# Nanobody substitutions against a molybdopterin-binding domain protein

The target is an oxidoreductase molybdopterin-binding domain protein from Thalassovita.

Target sequence: MWKSLRRLLVTLLVASAAASGTPAMASEDGTYRIRLTGALARGQTGSISVKELEKLGLQEAEAYNPLEHRSEVYTGVLLQDLVTVLGTNAVQSLTTTAIDHYEIHFEKREWNKFRIMLATRVNGDYIGFEEKGPVRIVFPDFDPNQLEYQEMLPKWMWMITKIEFNK

Starting nanobody, numbered sequentially along the chain: QVQLQESGGGLVQAGGSLRLSCAASGSISSIYSMTWYRQAPGKQREWVATMRDTGSTNYASSVEGRFTLSRDNAKNTVYLQMNSLKPEDTAVYYCNLRTGIWEYWGQGTQVTVSS

In silico complex, binder last:
Amino acid sequence: MWKSLRRLLVTLLVASAAASGTPAMASEDGTYRIRLTGALARGQTGSISVKELEKLGLQEAEAYNPLEHRSEVYTGVLLQDLVTVLGTNAVQSLTTTAIDHYEIHFEKREWNKFRIMLATRVNGDYIGFEEKGPVRIVFPDFDPNQLEYQEMLPKWMWMITKIEFNK
Amino acid sequence: QVQLQESGGGLVQAGGSLRLSCAASGSISSIYSMTWYRQAPGKQREWVATMRDTGSTNYASSVEGRFTLSRDNAKNTVYLQMNSLKPEDTAVYYCNLRTGIWEYWGQGTQVTVSS
Repeated sequence: MWKSLRRLLVTLLVASAAASGTPAMASEDGTYRIRLTGALARGQTGSISVKELEKLGLQEAEAYNPLEHRSEVYTGVLLQDLVTVLGTNAVQSLTTTAIDHYEIHFEKREWNKFRIMLATRVNGDYIGFEEKGPVRIVFPDFDPNQLEYQEMLPKWMWMITKIEFNK
Repeated sequence: QVQLQESGGGLVQAGGSLRLSCAASGSISSIYSMTWYRQAPGKQREWVATMRDTGSTNYASSVEGRFTLSRDNAKNTVYLQMNSLKPEDTAVYYCNLRTGIWEYWGQGTQVTVSS
């Protein structure tokens, strides 16, 4: 039923391509706030908006997404830079939590070894709910022939709502 | 190779109750979480409630205190007990199962709450 219903909805949208405008994406104004906890740098308030994330040092990268089988241009902030700006020097790991309470740990050695991006935009646009926004984790240098990248597949998170900075 | 079957939707008067079921079948290696979402006409899909493999439950503030998750591990089934239903709860309710890197969706079940 869901697959048939989604196919029908997508088909109807395509068939009515003359319909006016697409709906505004939920993160277009950048007001969604991610909770921050743990070993935060002095003066941090315990939440950060998408717009505020983008001020930490935007990167852009074309990346193949192995879970969606396509390449996109992602814009976002590297986890290394996020920790450097928002965390204390004592931070050794992060716990990230998605809206469905999926939790993933990132160790310091991982964000020092891999480019790990907290993506705020796909193809120049903020990320809506249906694209698993407002913030996603991507690995721009993903290589399917490397075992370590295959082991990182569970860490391609979406719909991130909380980041905990752990000592 | 995983199939989700939702059931238990229907028409109910405001203040009434419904119990939704989401039964998972097929080649299930592990379950990380089972989640309910809902989508009202013309609105974005919203998160309702999640049960983790640990048994931990979390609810959206709009439903907390009224909706309760439970599970039957022998049947790979999660239940959503919906009490004190309001017209604002009218939506298609979707079940989602996460096994780690993969997710699976049910086809949805309609809940209509009349005043």

All structures, and all verdicts on whether binding rose, fell or held steady, were computed rather than measured.

## Trial 1: Glu103Asp

In the starting design, the first reference, CDR3 residue Glu103 formed a salt bridge with target Lys132 and lay against target Trp158. With Glu103Asp, the nanobody was predicted to bind better, and this variant became the reference. Aspartate preserved both interactions, while the pose shifted and framework Trp105 met target Phe129. The shorter acid may have let the partners settle closer together.

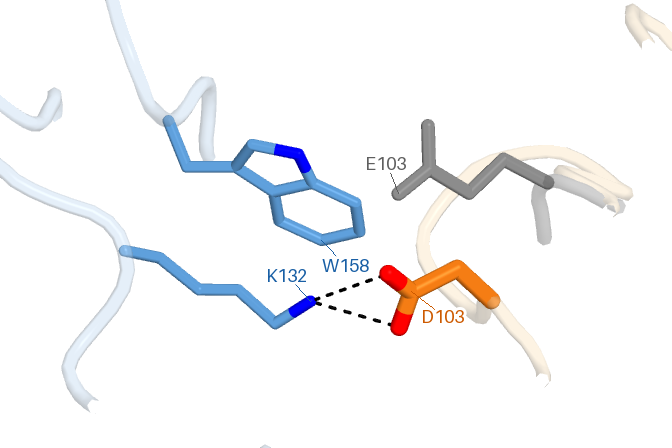
Glu103Asp beside target Lys132 and Trp158, with the old side chain gray, the new one orange and target residues blue. In every panel, a dashed line is a polar contact in that particular model; the description keeps to bonds found in a majority of the models.

## Trial 2: Arg98Ser

Arg98, also in CDR3, paired with target Asp100 in a salt bridge and packed against target Tyr102 and Trp158. Arg98Ser was expected to be a much weaker binder and was dropped. No reliable pose emerged. Serine has neither the charge to complement the aspartate nor the length to cover the aromatic rings, and either loss could have mattered.

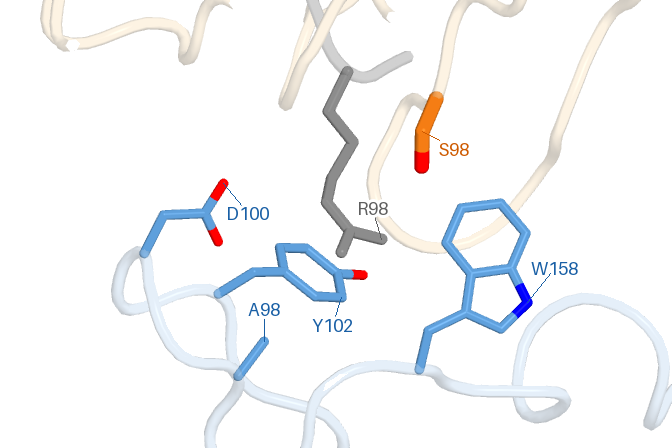
Arg98Ser with target Ala98, Asp100, Tyr102 and Trp158.

## Trial 3: Arg98Gln

Arg98Gln put a long, neutral, polar side chain in place of the arginine that touched target Asp100, Tyr102 and Trp158. Predicted binding was far worse, so the reference stood. The variant could not be placed with confidence. Glutamine offers hydrogen bonds and more reach than serine, which suggested that polarity and moderate length could not replace the salt bridge.

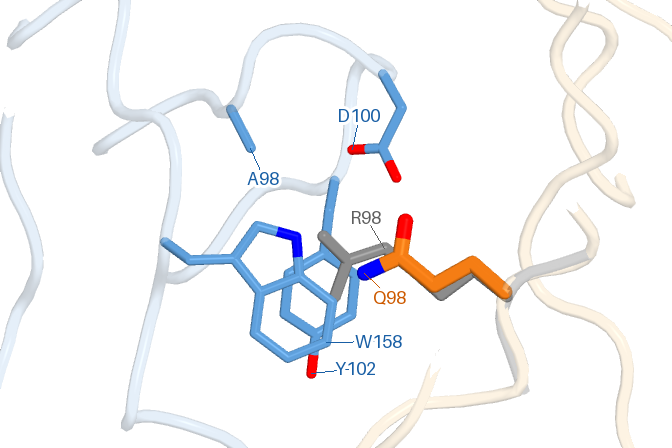
Arg98Gln laid onto the reference pose, with target Ala98, Asp100, Tyr102 and Trp158.

## Trial 4: Arg98Trp

Arg98Trp brought a large aromatic ring to the same position, next to target Asp100, Tyr102 and Trp158. A far weaker binder was predicted, and the arginine stayed. The binding mode was again uncertain. Tryptophan can stack with other rings, but it is rigid and uncharged, and probably could not serve the aspartate and its aromatic neighbours at once.

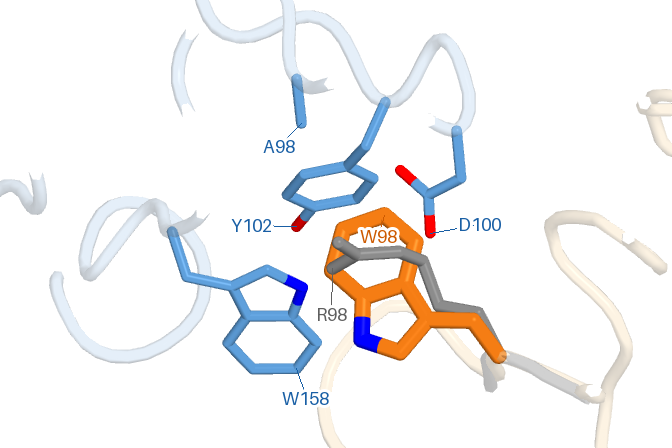
Arg98Trp superposed on the reference pose, near target Ala98, Asp100, Tyr102 and Trp158.

## Trial 5: Ser33Glu/Thr50Glu/Arg98Tyr

All three original residues faced target Asp100: Ser33 in CDR1 grazed it, Thr50 in CDR2 packed against it, and Arg98 supplied its salt bridge. The combination was predicted to bind much worse and was set aside. It gave no dependable pose. Adding two acids near an aspartate while removing its positive partner plausibly caused repulsion, although losing Arg98 could have been enough.

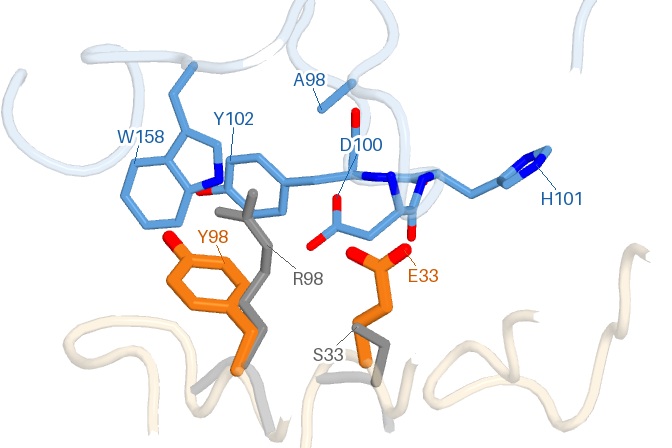
Arg98Tyr and Ser33Glu laid onto the reference pose, with target Ala98, Asp100, His101, Tyr102 and Trp158.

## Trial 6: Thr35His/Gly100Leu/Trp102Met

Thr35 in CDR1 lightly touched target Asp100. In CDR3, Gly100 brushed target Tyr102 and Trp158, and Trp102 rested on target Leu67. This variant was expected to be a far weaker binder, leaving the reference unchanged. Its position on the target was unresolved. Histidine and leucine may have crowded tight spaces, or methionine may have covered Leu67 poorly, but the effects could not be separated.

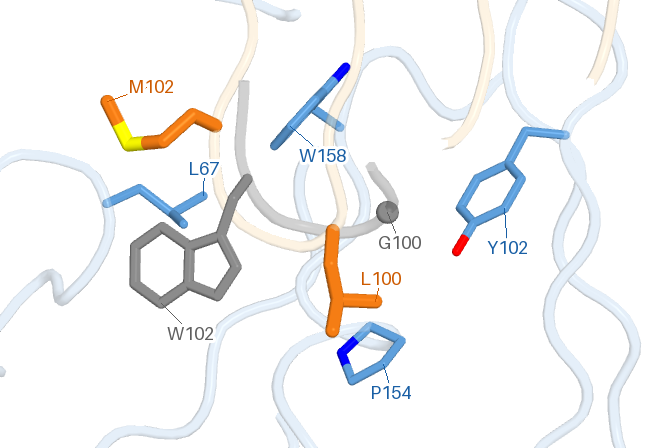
Gly100Leu and Trp102Met with target Leu67, Tyr102, Pro154 and Trp158.

## Trial 7: Arg52Lys/Ser56Gly/Ile101Ala

In CDR2, Arg52 made only glancing contact with target His101, and Ser56 had no steady partner. Ile101 in CDR3 packed against target Leu67, Leu153 and Pro154. The triple substitution was expected to yield a stronger binder, and it became the reference.

In a shifted pose, Lys52 packed on target His101 and hydrogen-bonded to its backbone, while Gly56 still made no lasting contact. Ala101 gave up target Leu153, kept Leu67 and Pro154, and formed a backbone hydrogen bond to target Trp158. Slimmer side chains may have allowed both loops close enough for these bonds, though no single substitution could be credited.

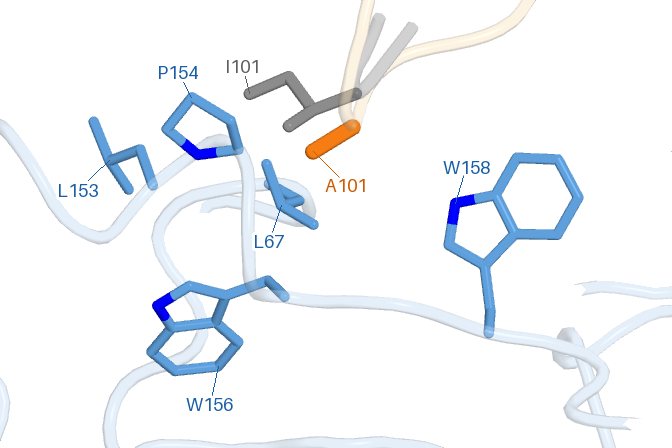
Ile101Ala with target Leu67, Leu153, Pro154, Trp156 and Trp158.

## Trial 8: Thr35Ser/Asp53Tyr

Thr35 now packed against target Asp100, whereas Asp53 in CDR2 had no consistent contact with the target. Predicted binding was better with the two substitutions, and both were carried into the new reference. Ser35 only skimmed the aspartate, Tyr53 found no steady partner, and binder Ala101 gained contact with target Trp156. Removing a methyl group or a negative charge might have eased the approach to Asp100, but the contacts did not clearly explain the gain.

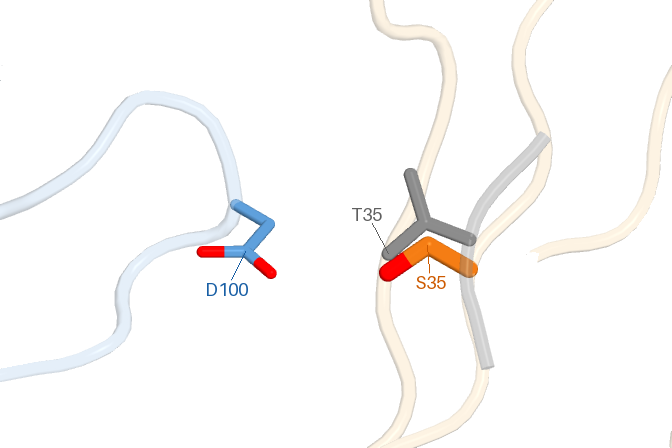
Thr35Ser beside target Asp100.

## Trial 9: Thr50Glu/Arg98Ala/Asp103Gly

Thr50 packed on target Asp100 and hydrogen-bonded to its backbone. Arg98 and Asp103 made the salt bridges to target Asp100 and Lys132, and both touched target Trp158. Replacing all three was predicted to make a much weaker binder, and none of the substitutions was kept. No trustworthy pose was found, probably because both ion pairs had been removed and an acid added near the target aspartate.

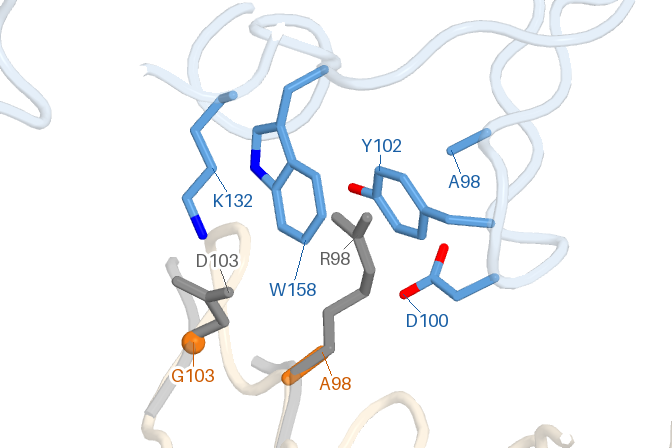
Arg98Ala and Asp103Gly laid onto the reference pose, with target Ala98, Asp100, Tyr102, Lys132 and Trp158.

## Trial 10: Tyr32Phe/Ser35Thr

Tyr32 in CDR1 lay against target Tyr102, and Ser35, here returned to threonine, had only marginal contact with target Asp100. The pair was predicted to bind worse, so the reference was retained.

Phe32 held no steady contact. Thr35 packed on target Asp100 again and binder Ala101 regained target Pro154, but framework Trp47 lost Asp100 and Lys52 lost its hydrogen bond to the target His101 backbone. The tyrosine hydroxyl may have helped seat its ring, or the restored methyl may have displaced nearby contacts.

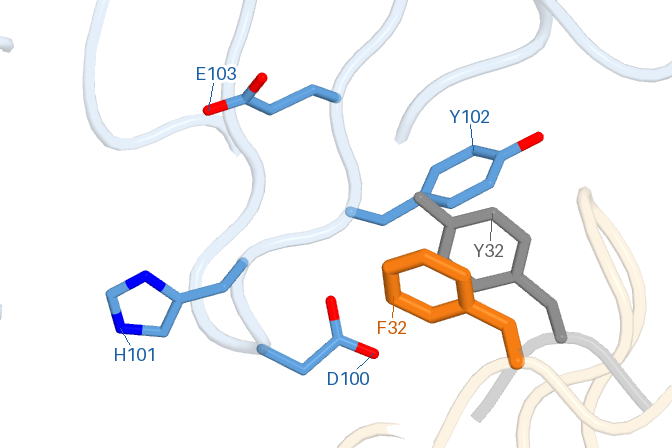
Tyr32Phe with target Asp100, His101, Tyr102 and Glu103.

## Trial 11: Thr50Glu/Asn58His

Both positions lie in CDR2, where Thr50 hydrogen-bonded to the backbone of target Asp100 and Asn58 packed on target His101. The expected result was a far weaker binder, which was discarded. It lacked a convincing pose even though Arg98 and Asp103 were intact. A longer, negatively charged side chain beside Asp100 was a likely cause, but Thr50Glu was not tested alone and the histidine may have contributed.

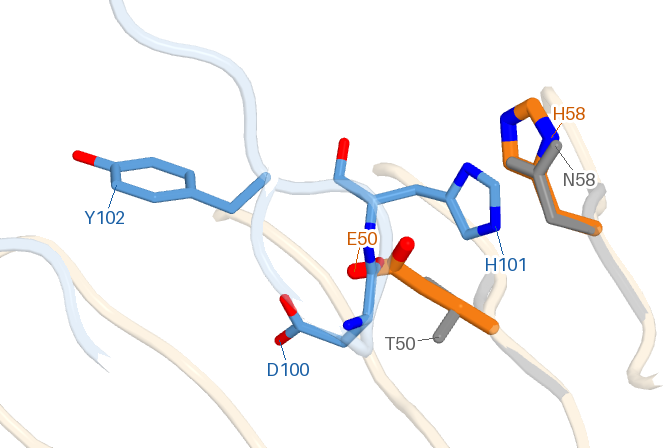
Thr50Glu and Asn58His laid onto the reference pose, with target Asp100, His101 and Tyr102.

## Trial 12: Tyr32Phe/Thr50Tyr

These substitutions replaced the tyrosine resting on target Tyr102 and the threonine bonded to the target Asp100 backbone. The variant was predicted to bind far worse and was not pursued. It adopted a different pose, with Tyr50 against target His101 instead of Asp100 and Phe32 again without a stable partner. Together with the glutamate variants, this suggested little room at position 50, although Tyr32Phe may have shared in the loss.

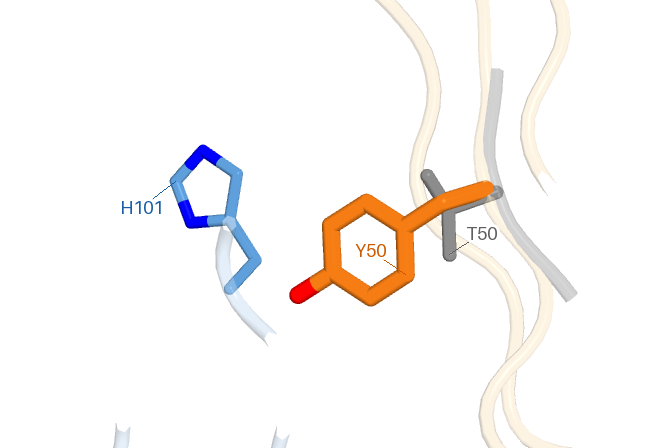
Thr50Tyr near target His101, with the reference binder laid onto the new pose.

## Trial 13: Asn58Tyr

Asn58Tyr enlarged the CDR2 side chain that packed on target His101. This variant was predicted to bind about as well as the reference, which stayed in place. Tyr58 kept the histidine contact, and binder Ala101 picked up target Pro154. The position apparently had space for a ring but gained little from one.

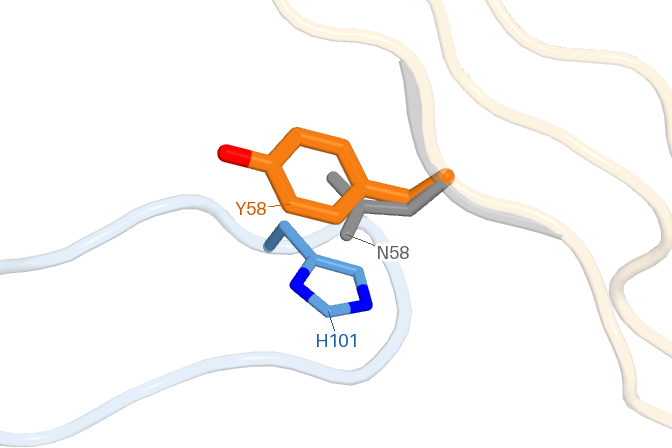
Asn58Tyr beside target His101, with the reference binder laid onto the new pose.

## Trial 14: Ser33Val/Arg98Asp

Ser33 sat just within reach of target Asp100, while Arg98 formed the salt bridge to it and packed on target Tyr102 and Trp158. A much weaker binder was expected from this pair, and the reference held. No pose could be assigned with confidence. The charge reversal probably set one aspartate against another; since every earlier replacement of Arg98 had also fared badly, little could be inferred about valine.

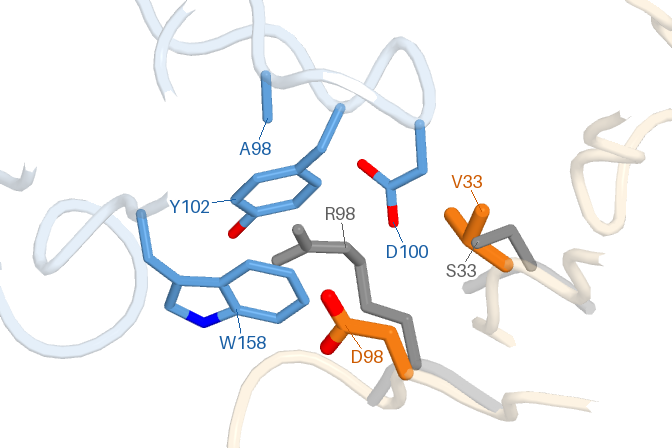
Arg98Asp and Ser33Val laid onto the reference pose, with target Ala98, Asp100, Tyr102 and Trp158.

## Trial 15: Asp103Asn

Asp103Asn exchanged the acid that paired with target Lys132 and touched target Trp158 for an amide of similar size. The nanobody was predicted to bind much worse, so aspartate was kept. In a different pose, Asn103 merely grazed target Leu8 and Asp100. Because both glutamate and aspartate had supported the Lys132 salt bridge, the missing negative charge was the likeliest explanation.

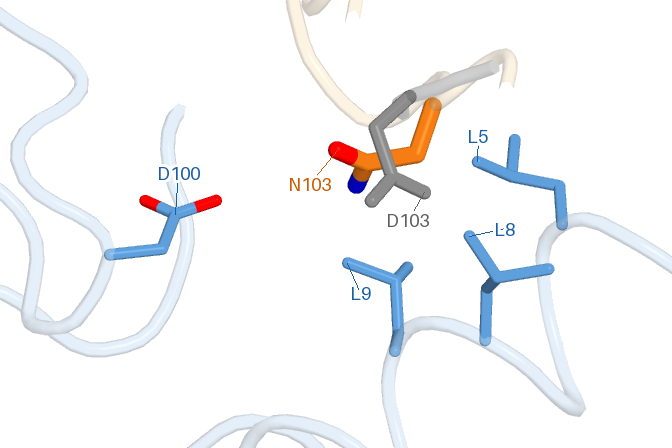
Asp103Asn with target Leu5, Leu8, Leu9 and Asp100, and the reference binder laid onto the new pose.

## The final design and what the target favors

The best design was the reference established in trial 8, carrying Thr35Ser/Arg52Lys/Asp53Tyr/Ser56Gly/Ile101Ala/Glu103Asp. It was predicted to bind far better than the starting nanobody, and its interface was modelled with confidence.

Final sequence: QVQLQESGGGLVQAGGSLRLSCAASGSISSIYSMSWYRQAPGKQREWVATMKYTGGTNYASSVEGRFTLSRDNAKNTVYLQMNSLKPEDTAVYYCNLRTGAWDYWGQGTQVTVSS

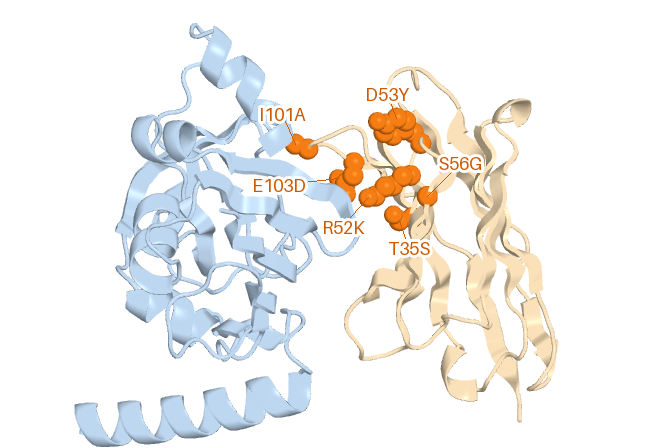
The whole final complex, with the target pale blue, the binder pale orange and side chains that differ from the start as orange spheres.

Above all, the predictions favored complementary charges in CDR3. Binder position 98 needed arginine to pair with target Asp100 while lying against target Tyr102 and Trp158. Position 103 needed an acid for target Lys132, with aspartate preferred to glutamate.

Around target Asp100 and His101, they favored compact residues and hydrogen bonds to the backbone: binder Ser35, Thr50 and Lys52, although the evidence came from combined substitutions. Position 58 accepted asparagine or tyrosine. Binder Ala101 sat against target Leu67 and Trp156 and bonded to Trp158 through its backbone, while binder Trp102 covered target Leu67 and Leu153, and binder Tyr32 met target Tyr102. The framework contributed too, with Trp47 on target Ile99, Asp100 and His101, and Tyr37, Arg45 and Trp105 on target Phe129; these positions were never varied.

The predictions argued most firmly against replacing binder Arg98 or neutralizing position 103. Less directly, they disfavored added acids near target Asp100, bulk at binder positions 35, 50 and 100, and removal of the Tyr32 hydroxyl.